Biochemist: The target is YdiU, a cytoplasmic protein from Enterobacteriaceae, or possibly one domain of it: MWNLQRLAQTLSPFVAVDGLNEALDSYQQVLLTHYGQRMRQKLGFMTELKEDNALLNELFSLMARERSDYTRTFRMLSLTEQHSAASPLRDEFIDRAAFDDWFARYRGRLQQDEITDNERQQLMQSVNPALVLRNWLAQRAIEAVQKRVI

The starting design is a 68-residue minibinder: SREEIARLRREMFRLLLELAEVADEETLDIAMMRYWRVDQAAGNPEISDEEVERMAREGIAFIEERLQ

Where do they meet?

Structural biologist: The binder's first two helices cover a mostly helical site. The target offers greasy side chains, including Leu31, Leu32, Tyr35, Phe60, Tyr70 and Leu133, among polar ones such as Asn57 and Asn128. All structures and binding effects here are computed, not measured, and may be mistaken.

Biochemist: What does p.Ala20Ser do in the binder's first helix?

Structural biologist: Ala20 rests on target Leu133, and its backbone hydrogen-bonds to Arg134. The mutation is predicted to be tolerated, without benefit, so alanine stays. Serine keeps both contacts, and its hydroxyl apparently adds nothing.

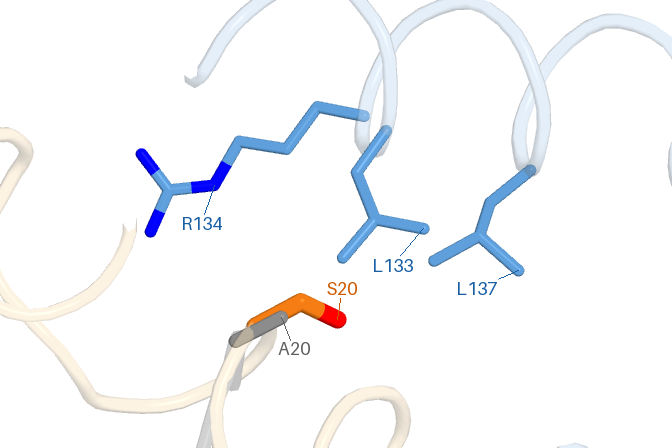
The p.Ala20Ser site, with the old side chain gray, the new one orange, and target Leu133, Arg134 and Leu137 blue. Here and below, any dashes link polar atoms that lie close in one sampled model; some don't hold up in repeat predictions, and the text doesn't count them.

Biochemist: And p.Phe13Leu, on the same helix?

Structural biologist: Phe13 lies against target Gln28 and Leu31. The modelled interaction gets stronger, making this the best design so far. Leucine meets target Leu24, Tyr27 and Gln28, so a smaller, branched side chain may fit this helix face better than a rigid ring.

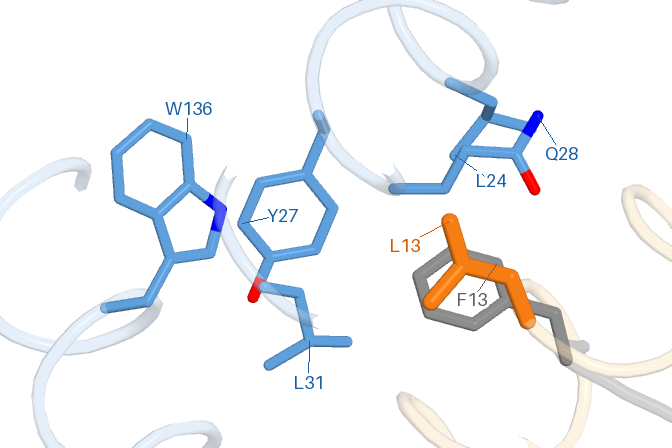
The p.Phe13Leu site beside target Leu24, Tyr27, Gln28 and Leu31.

Biochemist: Building on that, what about p.Met33Gln + p.Arg37Thr in the second helix?

Structural biologist: Met33 touches target Phe60 and Tyr70, while Arg37 leans on Phe60 and hydrogen-bonds to Asn57 and Ser61. This mutant comes out behind in the prediction. Gln33 loses Tyr70, and Thr37 loses both hydrogen bonds and only grazes Phe60. Either change could be responsible.

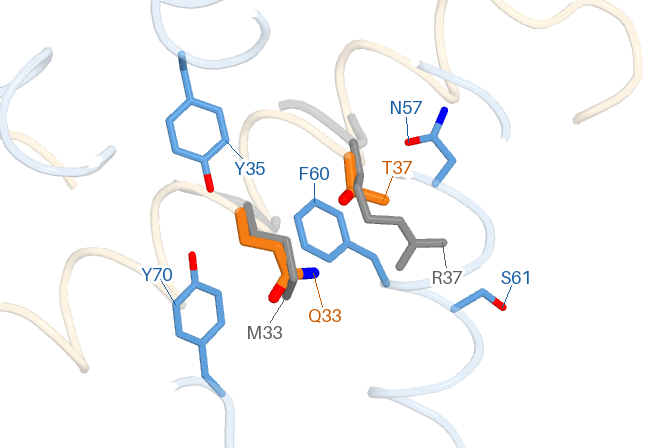
The p.Met33Gln + p.Arg37Thr sites with target Asn57, Phe60, Ser61 and Tyr70.

Biochemist: How does p.Trp36Val fare?

Structural biologist: Trp36 spans target Leu32, Tyr35, Asn53, Leu56, Asn57 and Phe60. The modelled interaction gets much weaker. Of those partners, valine reaches only Tyr35, probably leaving empty the space that the broad indole ring fills.

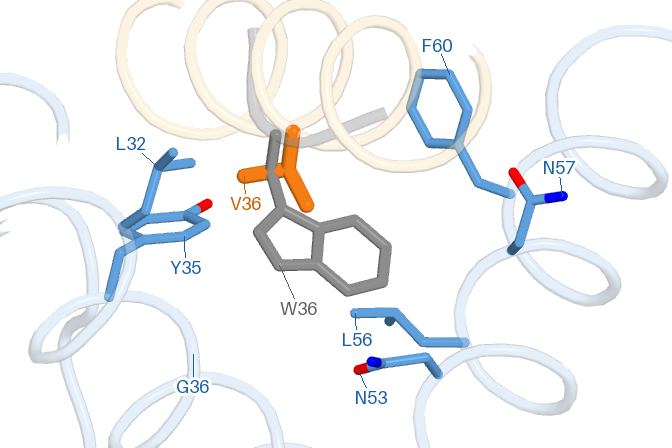
The p.Trp36Val site among target Leu32, Tyr35, Asn53, Leu56, Asn57 and Phe60.

Biochemist: What happens with p.Glu21Gln + p.Met33Ile?

Structural biologist: Glu21 contacts target Trp2 and Asn3, and Met33, besides touching Phe60 and Tyr70, makes a backbone hydrogen bond to target Tyr35. The pair is predicted to be damaging. Gln21 has no lasting contact, and Ile33 keeps Phe60 and Tyr70 but loses that bond. The two effects cannot be separated.

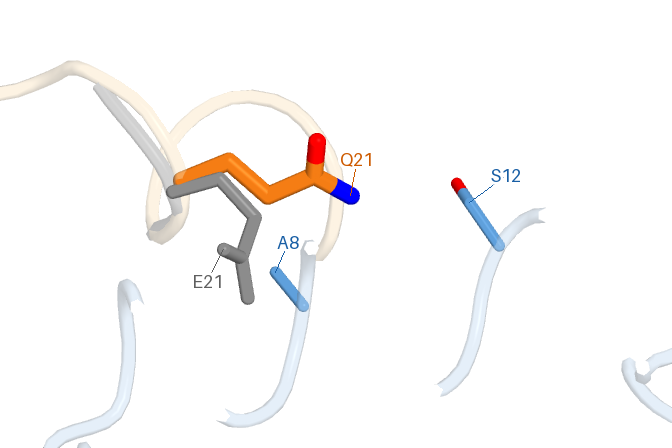
The p.Glu21Gln site near target Ala8 and Ser12, with the old binder overlaid on the new pose.

Biochemist: And p.Asp29Gln?

Structural biologist: Asp29 sits against target Tyr70 and hydrogen-bonds to the backbone of Ala130. Glutamine comes out ahead in the prediction and joins Leu13 in the best design so far. It touches both residues and hydrogen-bonds to target Tyr70 and Asn128. Its longer reach and an amide that both donates and accepts hydrogen bonds probably help.

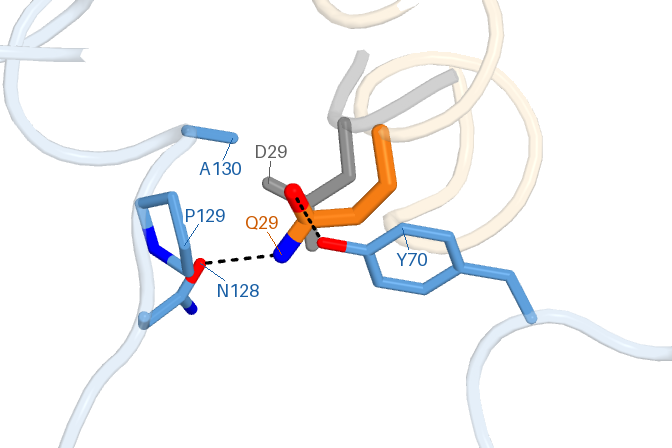
The p.Asp29Gln site with target Tyr70, Asn128, Pro129 and Ala130.

Biochemist: What about the same exchange farther along, p.Asp39Gln?

Structural biologist: Asp39 touches target Leu32. This mutation is predicted to be severely damaging, although glutamine still touches Leu32. The binder's first helix loses contacts with target Leu133 and Leu137, but nothing local explains so large an effect.

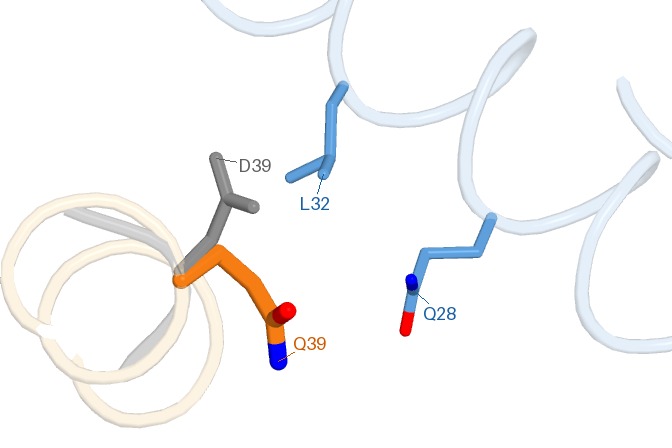
The p.Asp39Gln site beside target Gln28 and Leu32.

Biochemist: How does p.Glu25His + p.Tyr35Phe compare?

Structural biologist: Glu25 hydrogen-bonds to target Asn128. The binder's Tyr35 hydrogen-bonds to target Gln28 and lies on Leu31 and Leu32. The prediction is essentially unchanged, and neither mutation is kept. His25 preserves the Asn128 bond, while Phe35 touches Gln28 and Leu32, suggesting that the hydroxyl is dispensable.

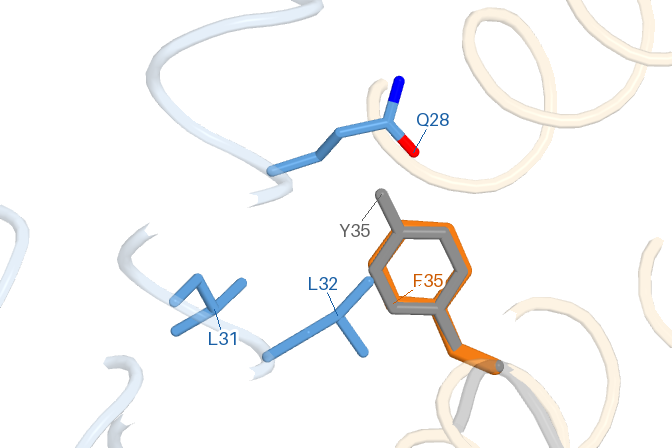
The p.Tyr35Phe site with target Gln28, Leu31 and Leu32.

Biochemist: And p.Arg9Tyr + p.Glu26Asp?

Structural biologist: Arg9, in the first helix, brushes target Gln28 and Leu32. Glu26, in the second, hydrogen-bonds to target Thr71 and the Tyr70 backbone, close to the like-charged Asp69. The mutant falls far behind in the prediction. Tyr9 rests on Gln28, while Asp26 loses those bonds yet remains near Asp69. The shorter acid may suffer repulsion without compensation, though Tyr9 could contribute.

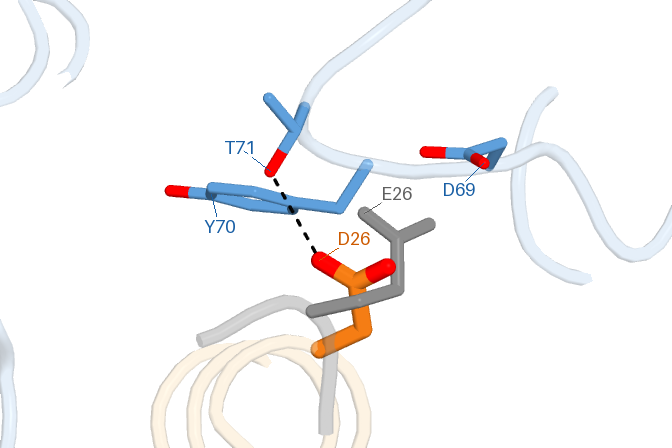
The p.Glu26Asp site beside target Asp69, Tyr70 and Thr71.

Biochemist: What does p.Tyr35Leu do?

Structural biologist: It replaces the binder tyrosine that contacts target Gln28, Leu31 and Leu32. The modelled interaction holds about level, so the design stays as it is. Leucine retains only Leu32, and that modest greasy contact appears sufficient.

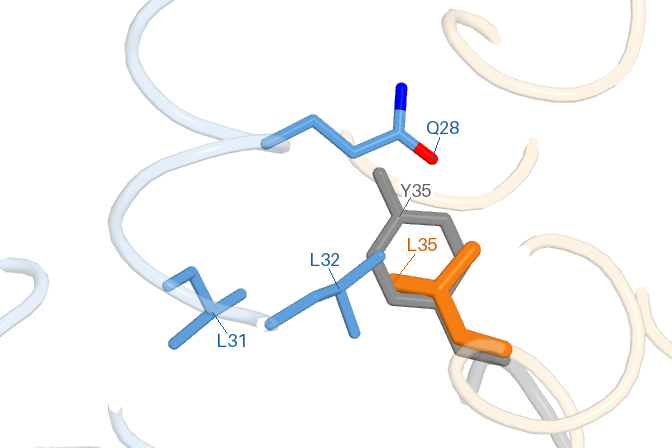
The p.Tyr35Leu site with target Gln28, Leu31 and Leu32.

Biochemist: What about p.Glu21Leu + p.Gln29Ile?

Structural biologist: Glu21 has no stable partner in the current design, while Gln29 hydrogen-bonds to target Tyr70 and Asn128. The modelled interaction gets weaker. Leu21 finds target Ala8, and Ile29 nestles against Tyr70, Pro129 and Ala130, but its side chain cannot form hydrogen bonds. That is a plausible cause, though this pair does not isolate it.

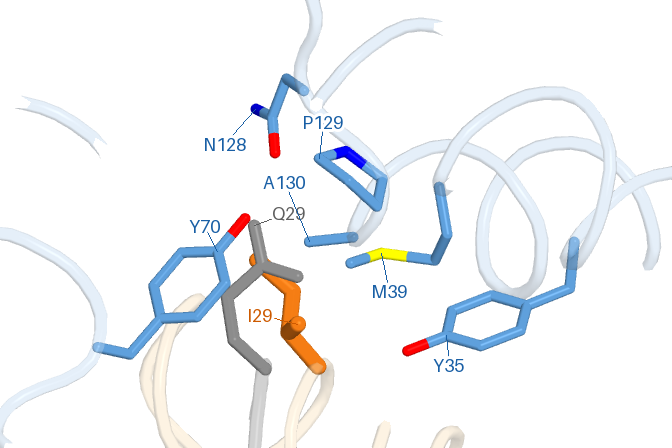
The p.Gln29Ile site among target Tyr35, Tyr70, Asn128, Pro129 and Ala130.

Biochemist: And p.Arg37Met?

Structural biologist: Arg37 now hydrogen-bonds to target Asn57 and lies along Phe60. Methionine is predicted to be tolerated, with no gain, and is not adopted. It touches target Phe60 and Ser61, so a side chain long enough to cover Phe60 may matter more than charge.

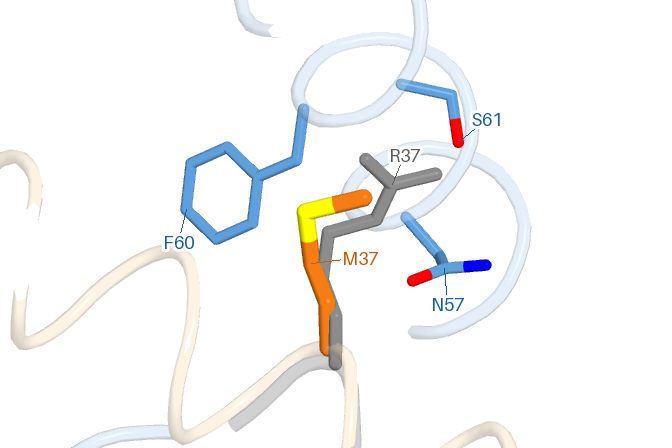
The p.Arg37Met site beside target Asn57, Phe60 and Ser61.

Biochemist: How does p.Leu17Ile turn out?

Structural biologist: Leu17, in the first helix, contacts target Leu133 and Leu137. The two designs are roughly tied in the prediction, so leucine remains. Isoleucine keeps Leu137 and trades Leu133 for target Asn3, suggesting some freedom in shape here.

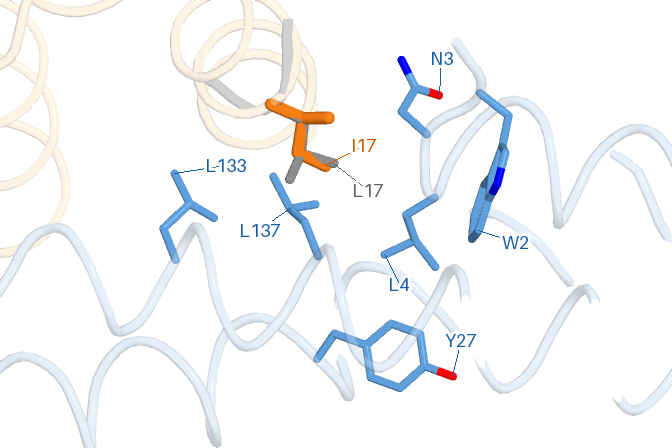
The p.Leu17Ile site with target Asn3, Tyr27, Leu133 and Leu137.

Biochemist: What happens with p.Leu28Lys + p.Tyr35Leu?

Structural biologist: Binder Leu28 touches target Ala130 and Arg134, and binder Tyr35 meets target Gln28, Leu31 and Leu32. The pair is predicted to be advantageous, and both mutations enter the best design so far. Lys28 lies against target Leu133, and Leu35 against Leu32. Since p.Tyr35Leu alone is neutral, lysine probably supplies the gain, by itself or together with Leu35. It forms no salt bridge, and the contacts leave the reason unclear.

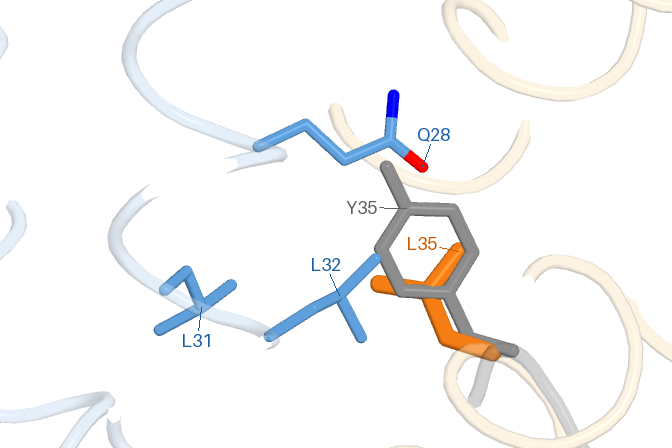
The p.Tyr35Leu site in this double mutant, with target Gln28, Leu31 and Leu32.

Biochemist: From there, what does p.Lys28Leu + p.Met32Leu do?

Structural biologist: Lys28 touches target Leu133, and Met32 reaches target Leu31, Tyr35, Val132 and Leu133. The mutant comes out behind in the prediction. Binder Leu28 adds target Leu137, while the leucine at 32 exchanges target Val132 for Trp136. Losing either the lysine or methionine's flexibility could account for it.

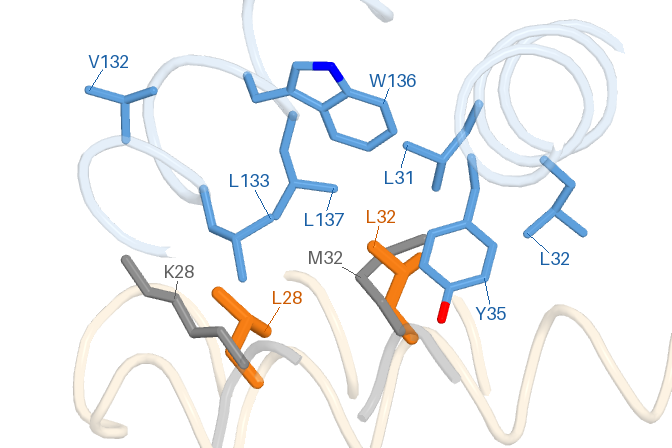
The p.Lys28Leu + p.Met32Leu sites with target Leu31, Tyr35, Val132, Leu133, Trp136 and Leu137.

Biochemist: And p.Gln29Tyr?

Structural biologist: Gln29 sits against target Tyr70 and Ala130 and hydrogen-bonds to Asn128. The modelled interaction gets far weaker. Tyrosine meets target Tyr35, Lys42 and Tyr70, the binder shifts, and its positions 25 and 29 both lose their bonds to Asn128. The ring is probably too bulky for the original arrangement.

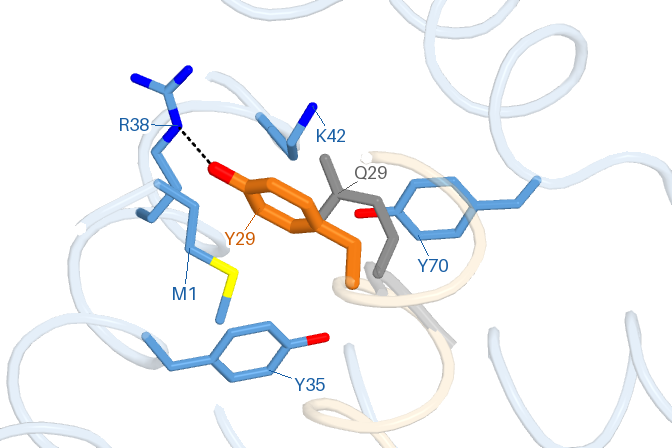
The p.Gln29Tyr site near target Tyr35, Lys42 and Tyr70, with the old binder overlaid on the new pose.

Biochemist: What about p.Arg10Tyr in the first helix?

Structural biologist: Arg10 touches target Asn21 and forms a salt bridge with Asp25. Tyrosine is predicted to be highly damaging. It still touches Asp25 but has no positive charge to pair with it, which likely explains the loss.

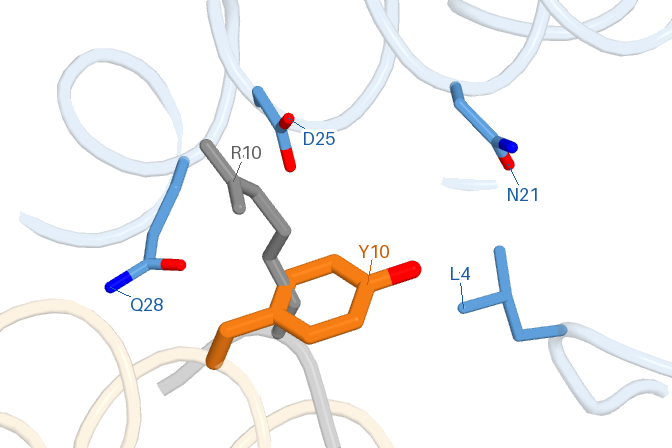
The p.Arg10Tyr site beside target Asn21, Asp25 and Gln28.

Biochemist: And its neighbour, with p.Arg9Glu?

Structural biologist: Arg9 only skims target Gln28 and Leu32. Glutamate comes out behind in the prediction, despite gaining a hydrogen bond to Gln28. The contacts do not explain this, although an acid may be unwelcome facing the target helix that carries Asp25.

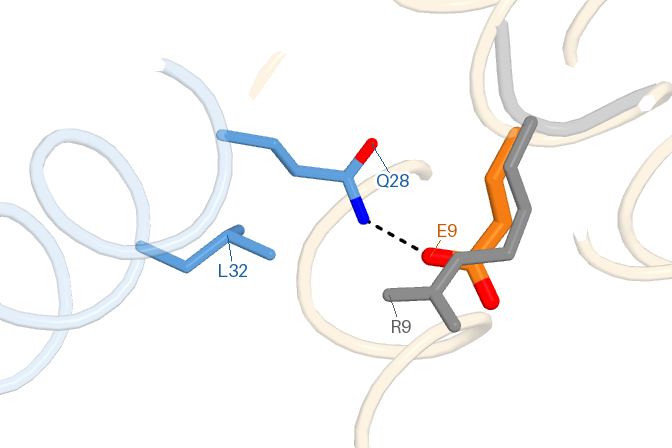
The p.Arg9Glu site with target Gln28 and Leu32.

Biochemist: Which design is best overall?

Structural biologist: The one carrying p.Phe13Leu + p.Leu28Lys + p.Asp29Gln + p.Tyr35Leu. It comes out far ahead of the start in the prediction, with a confidently modelled interface. Its sequence is: SREEIARLRREMLRLLLELAEVADEETKQIAMMRLWRVDQAAGNPEISDEEVERMAREGIAFIEERLQ

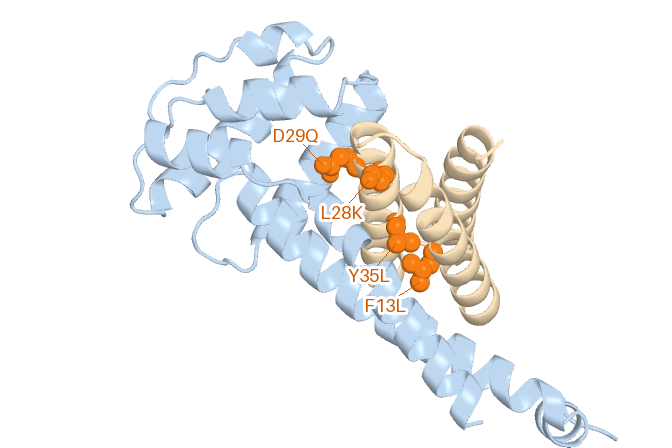
The whole final complex, with the target pale blue, the binder pale orange and the side chains that differ from the start as orange spheres.

Biochemist: So what does this target want from a binder?

Structural biologist: The predictions favor a greasy centre on the binder's second helix: a large aromatic at Trp36 and, less certainly, flexible methionines at 32 and 33. On the first helix, they prefer leucine to phenylalanine at 13. Around these, they favor polar side chains that reach their partners: Arg10 for target Asp25, Gln29 for target Asn128, and probably Glu26 for target Thr71. Lysine appears useful at binder position 28, while 37 accepts arginine or methionine against target Phe60. Binder positions 17, 20, 25 and 35 allow some variation.

The predictions argue against shrinking the binder's Trp36, putting a bulky ring at 29, removing the positive charge at 10, placing an acid at 9, or replacing Asp39 with glutamine.